Substitutions in a nanobody directed at a bacterial DUF2007 domain-containing protein

The site on this bacterial DUF2007 domain-containing protein mixes nonpolar helical surface with acidic and amide side chains, and a loop adds a tryptophan. A binder must cover the greasy parts without stripping water from polar groups that it cannot pair.

Target sequence: MRKGSRERWVLLYSAADAMEGNIVLNLLREAGVHAMPRPQGHIYVQWTSPVDILVPQEEMERAQQVLNEAKEAAEPKEGDNGHYGE

Starting nanobody (VHH): QVQLVESGGGLVQAGGSLRLSCAASGRISENYYMGWFRQAPGKERDIVAAITRNGDYTYYADSVKGRFTISRDNAKNTVYLQMNSLKPEDTAVYYCNARRLFKSFGGGGESWGQGTQVTVSS

Backbone model:
Amino acid sequence: MRKGSRERWVLLYSAADAMEGNIVLNLLREAGVHAMPRPQGHIYVQWTSPVDILVPQEEMERAQQVLNEAKEAAEPKEGDNGHYGE
Amino acid sequence: QVQLVESGGGLVQAGGSLRLSCAASGRISENYYMGWFRQAPGKERDIVAAITRNGDYTYYADSVKGRFTISRDNAKNTVYLQMNSLKPEDTAVYYCNARRLFKSFGGGGESWGQGTQVTVSS
């Protein structure tokens, strides 16, 4: 049970690299969710390192809903035989 | 498995333009995002630009913002990189990459092309 006045940043999603991380950050921020990246592992391999996406604990439910909607919109149509190329 | 074929590289004078193409073929069972990376001799491979399949999101490295434009043609399953105002420091092998969004790096989730050389002379 959460008290409404306390803020803590919690892990929402672990992106595989900086490119996916930036996509997720953009989606969250456009929906009004505060989000902040936290690099994992070696900082010298910026683009290839996994990136944690953190959100305020109070925004976690909305953040998860944003991700779920984005995941559904990004998936290919069902009923295809799994082929999208020429 | 997705196969990627880059084209459009070449030699160009500084200030010039090139348009790279990356055609994706093969079986694609899930949505992908596609991007361009580049690697100059002796340097690490760096991201240049990326675009989601539905076009909702584009990304550009700071070094190319305002000069490069990524775009896509879903009917041809092809991604383009329009490179304007080229500089000698843009010289590199440019690689096309495709990755599954939100399903992370499972086996078969990432593909790379063999690369196309871009050389910008002074």
């Amino acid at each position: 049970m959460r008290k409404g006045s306390r803020e803590r940043w919690v892990l929402l999603y672990s992106a595989a690299d900086a490119m996916e991380g930036n996509i997720v950050l953009n989606l969250l921020r456009e929906a009004g969710v505060h989000a902040m990246p936290r690099p994992q592992g070696h900082i010298y391999v910026q683009w290839t390192s996994p990136v944690d996406i953190l959100v305020p604990q109070e925004e976690m439910e909305r953040a998860q809903q944003v991700l779920n909607e984005a995941k559904e919109a990004a998936e290919p149509k069902e009923g295809d035989n799994g082929h999208y190329g020429e | 498995q997705v196969q990627l074929v880059e084209s459009g590289g070449g030699l160009v004078q500084a200030g010039g333009s090139l348009r790279l193409s990356c055609a994706a073929s093969g079986r694609i069972s899930e949505n992908y995002y596609m991007g361009w990376f580049r690697q100059a001799p002796g340097k690490e491979r760096d991201i240049v630009a990326a675009i989601t399949r539905n076009g909702d999101y584009t990304y550009y490295a700071d070094s190319v913002k305002g000069r490069f434009t990524i775009s896509r043609d879903n009917a041809k399953n092809t991604v383009y990189l329009q490179m304007n105002s080229l500089k000698p420091e843009d010289t590199a092998v440019y690689y096309c990459n495709a990755r599954r969004l939100f399903k992370s790096f499972g086996g078969g989730g990432e593909s790379w092309g063999q690369g196309t050389q871009v050389t910008v002379s002074s």

All structures and outcomes here are a model's predictions and have not been checked by experiment. Numbering is sequential along each chain and follows no antibody scheme. Residues belong to the nanobody unless marked as the target's. Each round modifies the template, the best design so far, and is compared with it.

Round 1 makes R27K+Y57W+R99D+L101F. In CDR2, Y57 lies against target N22 and I23. In CDR3, R99 forms a salt bridge with target D17, and L101 rests on target E20 and I23. R27 has no steady partner. The variant is predicted to bind worse and has no reliable pose. Placing a carboxylate opposite target D17 is a plausible cause, although the two larger rings may also fit poorly.

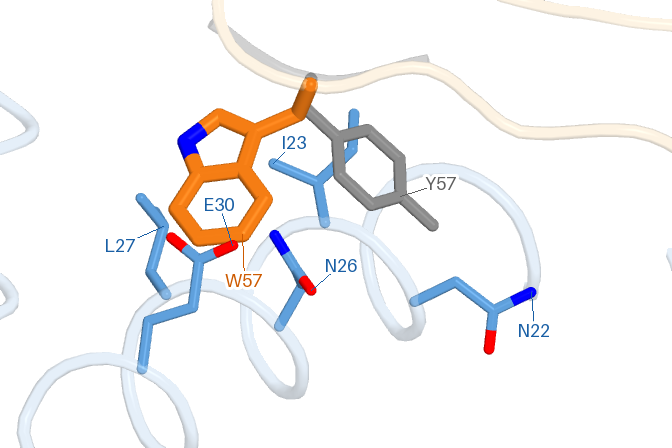
Y57W laid onto the template's pose near target N22, I23 and N26, with the old side chain gray, the new one orange and target residues blue. The close-ups each come from a single predicted structure, whose polar contacts are dashed; only those that persist from model to model count as bonds in the text.

Round 2 tries T52S+T58I+F105N+G106S. Of the four old residues, only T52 holds a contact, with target I23. The set is predicted to be beneficial and becomes the template. The pose shifts, but none of the new side chains steadily meets the target, so their contacts do not explain the gain.

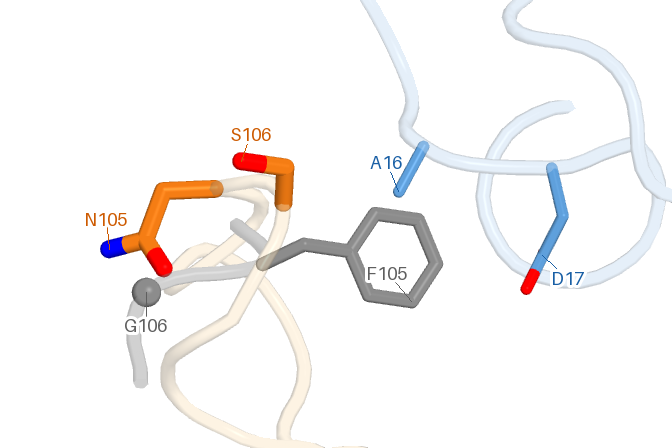
F105N+G106S, shown with target A16 and D17.

In round 3, I28V+S29K+Y33D+I51M mainly alters CDR1. In the current template, Y33 hydrogen-bonds to target D17 and covers target M19, E20 and I23. S29 only grazes the target, and both isoleucines stand clear. The variant is predicted to bind far worse and cannot be placed with confidence. Y33D is the likeliest cause, since it trades a broad ring for a short acid near two target carboxylates.

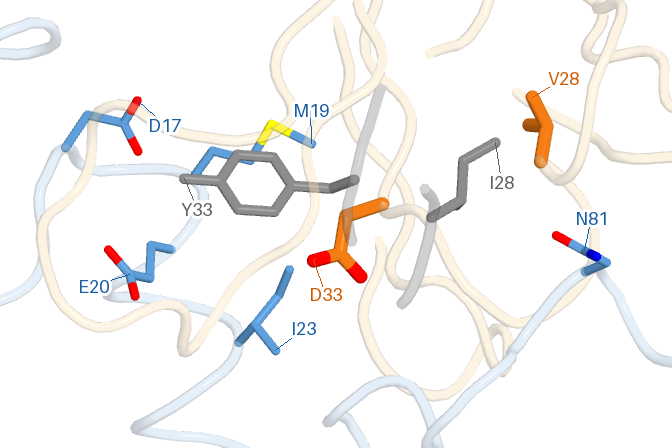
Y33D+I28V, shown with target D17, M19, E20 and I23.

Round 4 introduces R27L+I28M+L101Q. L101 sits on target E20 and I23, while R27 brushes target E86 and I28 has no partner. The prediction is strongly deleterious, with no dependable pose. A polar amide probably suits target I23 less than leucine does, though the CDR1 changes may contribute.

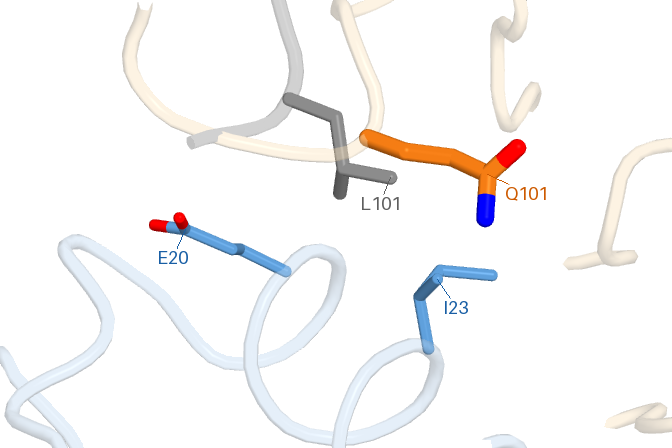
L101Q beside target E20 and I23.

Round 5, Y33W+R99F+L101A, replaces two partners of target D17, Y33 and R99, along with the leucine on target E20 and I23. It is predicted to bind worse, and no clear binding mode emerges. Phenylalanine cannot form the salt bridge and alanine covers less surface, so the loss cannot be assigned to the tryptophan alone.

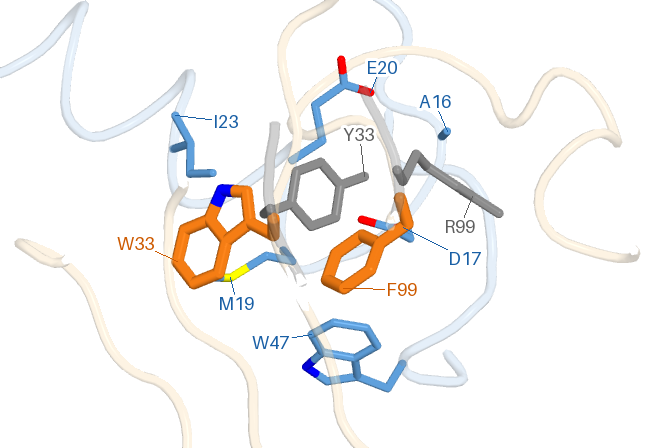
Y33W+R99F laid onto the template's pose, with target A16, D17, M19 and E20.

Round 6 makes S52K+R100I+S104W. Neither serine has a lasting contact, and R100 only skims target A74, E75 and P76. The combination is predicted to be deleterious and leaves the pose uncertain. Such sparse contacts offer no clear explanation, though the bulk replacing the serines may be hard to accommodate.

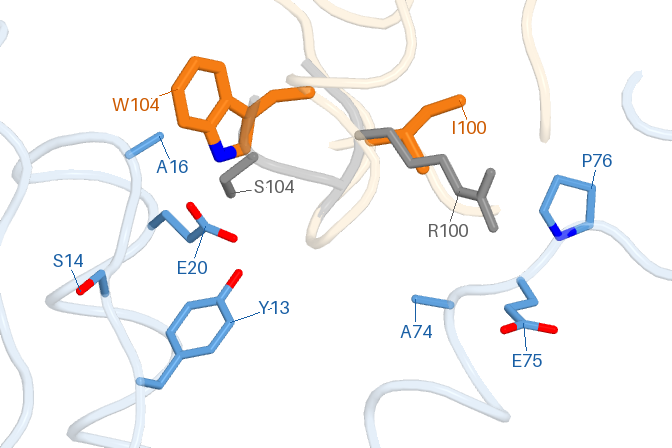
S104W+R100I, shown with target Y13, E20, A74, E75 and P76.

Round 7 tests R53K+Y59M+R99H. Y59 leans on target W47, R99 touches target A16 while pairing with target D17, and R53 has no partner. Binding is predicted to be far worse, without a trustworthy pose. Histidine, short and mostly neutral, probably cannot keep the salt bridge, and methionine gives up an aromatic contact with the target tryptophan.

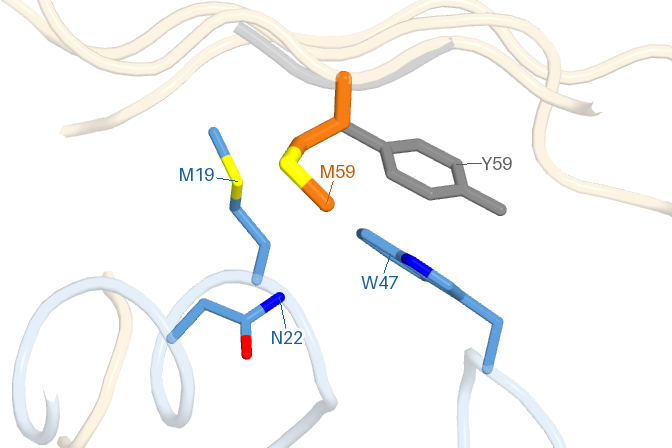
Y59M laid onto the template's pose, with target M19, N22 and W47.

In round 8 the substitutions are G26N+R99D+L101M+F102Y. F102 nestles among target Y13, V24, L67, A70 and K71, and its backbone hydrogen-bonds to target E20. R99 and L101 hold their earlier contacts, and G26 grazes target E86. The result is predicted to be strongly deleterious, and the model finds no convincing placement. Charge reversal at position 99 may be compounded by a hydroxyl entering the largely nonpolar surroundings of position 102.

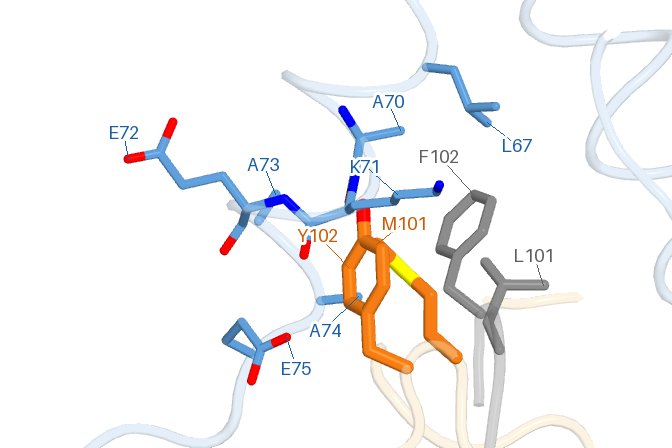
F102Y+L101M laid onto the template's pose, with target L67, A70, K71 and A74.

Round 9 makes N31A+Y57F+S104G. N31 rests on target A74, Y57 both touches and hydrogen-bonds to target N22, and S104 has no partner. This variant is predicted to bind worse, and its pose is unresolved. Each substitution removes a polar group, and their effects cannot be separated.

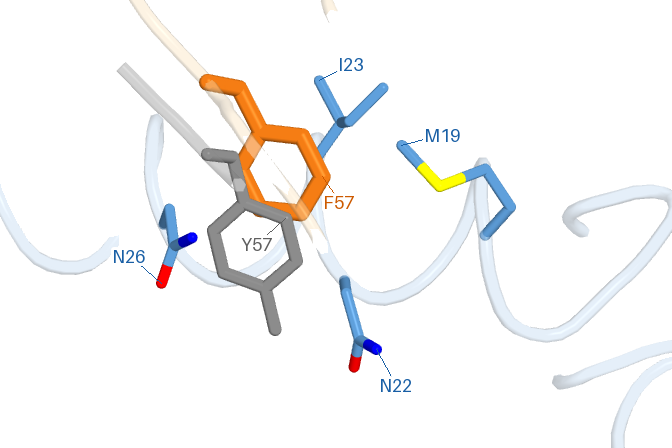
Y57F beside target M19, N22, I23 and N26.

Round 10, N31H+R53Y+Y57F, changes the same partners of target A74 and N22, together with the noncontacting R53. It is predicted to bind far better and becomes the template. In a shifted pose, H31 lies on target A73 and A74 and hydrogen-bonds to the backbone of the former. F57 spreads over target M19, N22, I23 and N26, while Y53 makes no steady contact. Framework I47 gains target T48, and A50 leaves target M19. Because Y57F also appears in round 9, any benefit it brings probably depends on the accompanying residues, with H31 a likely contributor.

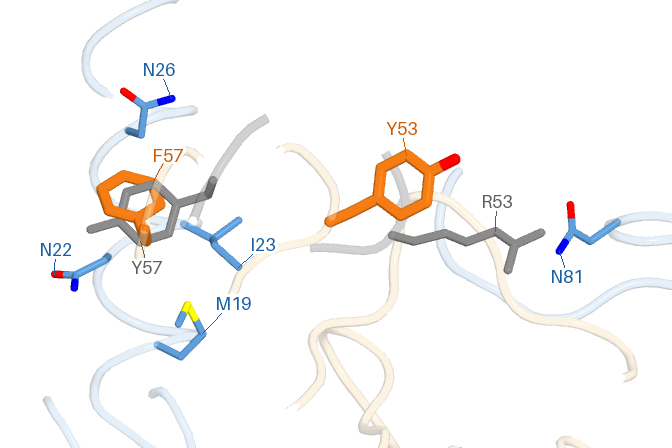
Y57F+R53Y, shown with target M19, N22, I23 and N26.

Round 11 applies S29N+H31F+M34S+F57N. H31 holds target A73 and A74, F57 covers the helix around target I23, and S29 and M34 have no partners. The set is predicted to be strongly deleterious. F31 makes no lasting contact and N57 scarcely reaches target M19. As the pose moves, Y33 loses target D17 and E20, while Y32 takes up target D17 and E30 meets target P76. These new contacts apparently fail to compensate for the histidine's hydrogen bond and the ring at position 57.

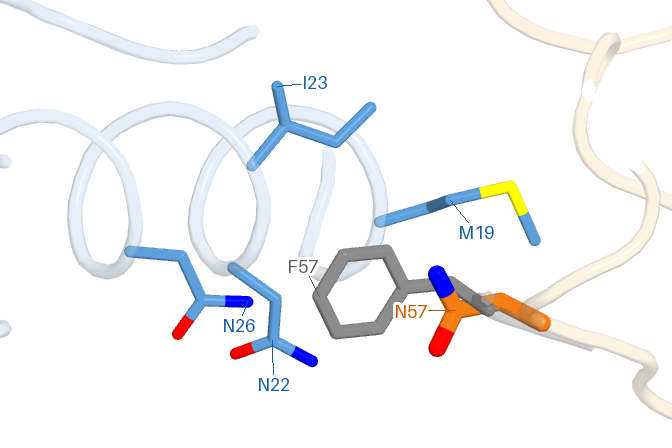
F57N beside target M19, N22, I23 and N26.

Round 12 makes I28R+S29T+S52G+I58L. S52 now touches target I23, I58 brushes target M19, and the other two stand clear. The variant is predicted to bind worse. R28 reaches target Y84 and A50 regains target M19, but G52 has no contact. The altered pose also costs the packing of H31 on target A73, I47 on target T48 and F57 on target N26, which may outweigh the gains.

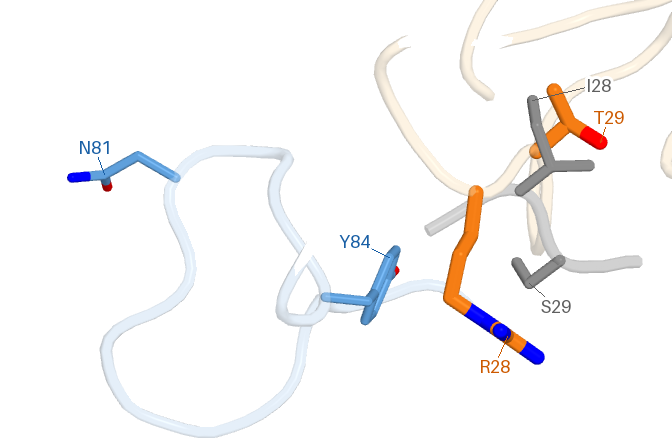
I28R+S29T, shown with target N81 and Y84.

Round 13, H31N+Y53R+F57Y+I58T, restores four starting residues. H31 engages target A73 and A74, F57 spans target M19, N22, I23 and N26, and the others make little or no contact. Far worse binding is predicted. The nanobody shifts, with N31 keeping only target A74 and Y57 only target N26, to which it hydrogen-bonds. That bond seems a poor exchange for the broad contact of phenylalanine, although the other reversions may share the cost.

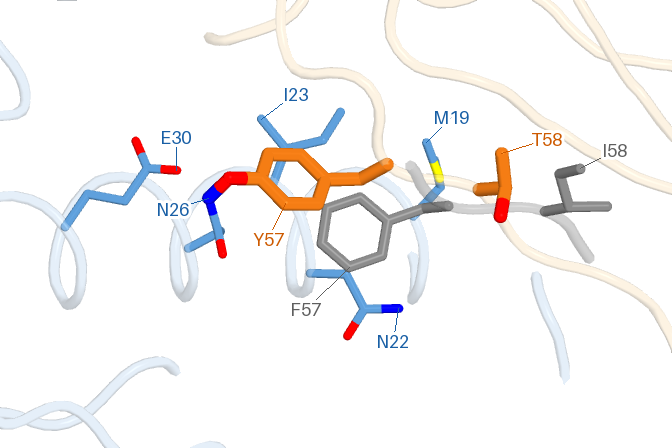
F57Y+I58T, shown with target M19, N22, I23 and N26.

Round 14 alters CDR3 with R99K+K103A+G107P. R99 pairs with target D17, whereas K103 and G107 have no steady partners. The substitutions are predicted to be beneficial and are carried forward. K99 keeps the salt bridge, and A103 and P107 stay off the target. The contacts do not account for the gain, though proline might help by stiffening the loop.

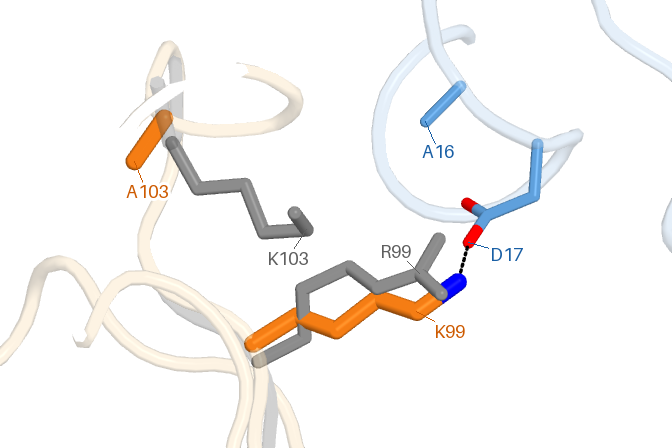
R99K+K103A, shown with target A16 and D17.

Round 15 tries S52E+F57N+K99R. S52 lightly touches target M19 and I23, F57 covers both as well as target N22 and N26, and K99 pairs with target D17. The variant is predicted to bind worse. E52 meets target I23 and R99 retains the salt bridge. N57 keeps target M19 and I23 and hydrogen-bonds to target N26, but loses target N22. Setting two polar side chains against target I23 may be unfavorable, and the return to arginine could also matter.

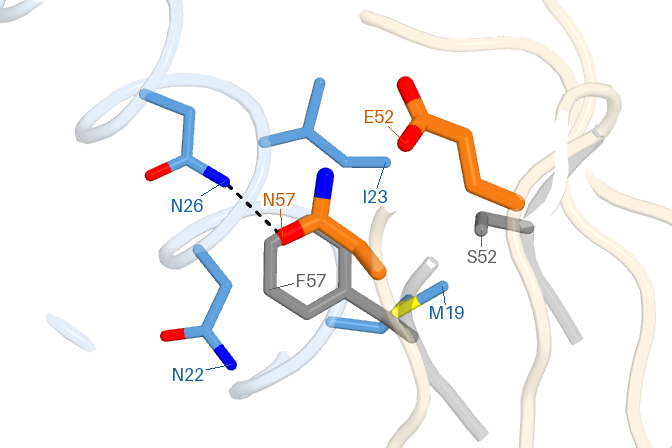
F57N+S52E, shown with target M19, N22, I23 and N26.

Round 16 makes H31N+S52T+F57Y+I58T. H31 again holds target A73 and A74, and F57 the helix around target I23, while S52 and I58 make only glancing contacts. The change is predicted to be strongly deleterious. In the new pose, N31 hydrogen-bonds to the backbone of target A74 and T52 meets target I23. Y57 keeps target M19 and hydrogen-bonds to target N22, but loses target I23 and N26. Together with round 13, this suggests that H31 and F57 matter, without separating them from each other or from I58.

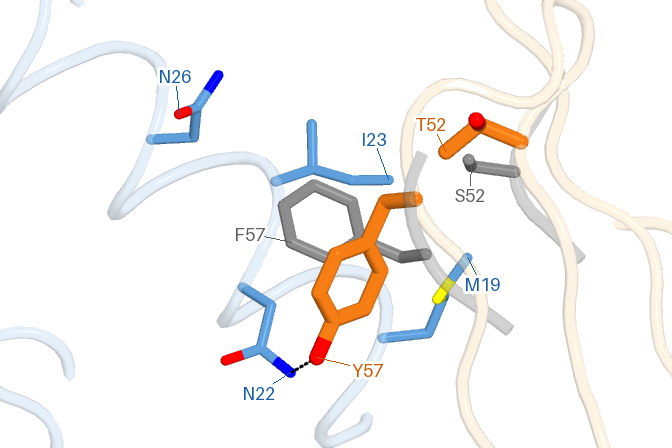
F57Y+S52T, shown with target M19, N22, I23 and N26.

The best design is the template from round 14, which carries N31H+T52S+R53Y+Y57F+T58I+R99K+K103A+F105N+G106S+G107P. It is predicted to bind far better than the starting nanobody, and its interface is modelled with moderate confidence.

Final sequence: QVQLVESGGGLVQAGGSLRLSCAASGRISEHYYMGWFRQAPGKERDIVAAISYNGDFIYYADSVKGRFTISRDNAKNTVYLQMNSLKPEDTAVYYCNAKRLFASNSPGGESWGQGTQVTVSS

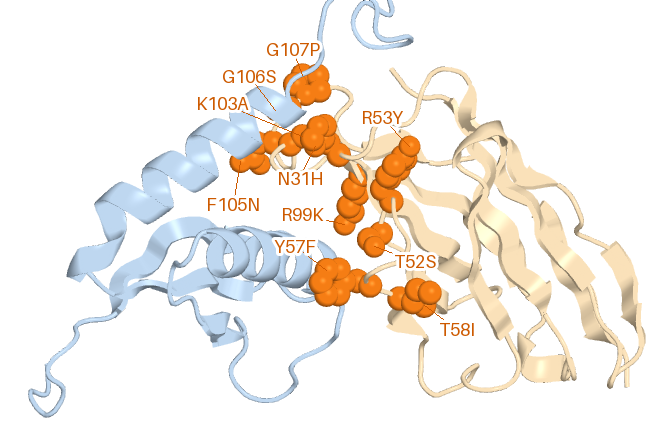
The whole final complex, with the target pale blue, the nanobody pale orange and side chains that differ from the start as orange spheres.

The predictions favor a binder that covers this target's helices with nonpolar side chains and adds a few well-placed polar bonds. F102 sits among target Y13, V24, L67, A70, K71 and A74, while L101, Y33 and F57 gather around target I23. Target D17 takes a hydrogen bond from Y33 and a salt bridge from a long cation at position 99, lysine in the best design. Histidine at position 31 reaches the backbone of target A73. At the margins, I47, A50 and Y59 meet target W47, and R100 meets target P76.

The predictions disfavor acids at positions 33 and 99, loss of the positive charge at 99, and replacement of L101 or F102. Once H31 and F57 are in place, they also disfavor asparagine or phenylalanine at 31 and asparagine or tyrosine at 57, even where a new hydrogen bond forms. Every round changes several residues, so each of these preferences is an inference from combined substitutions.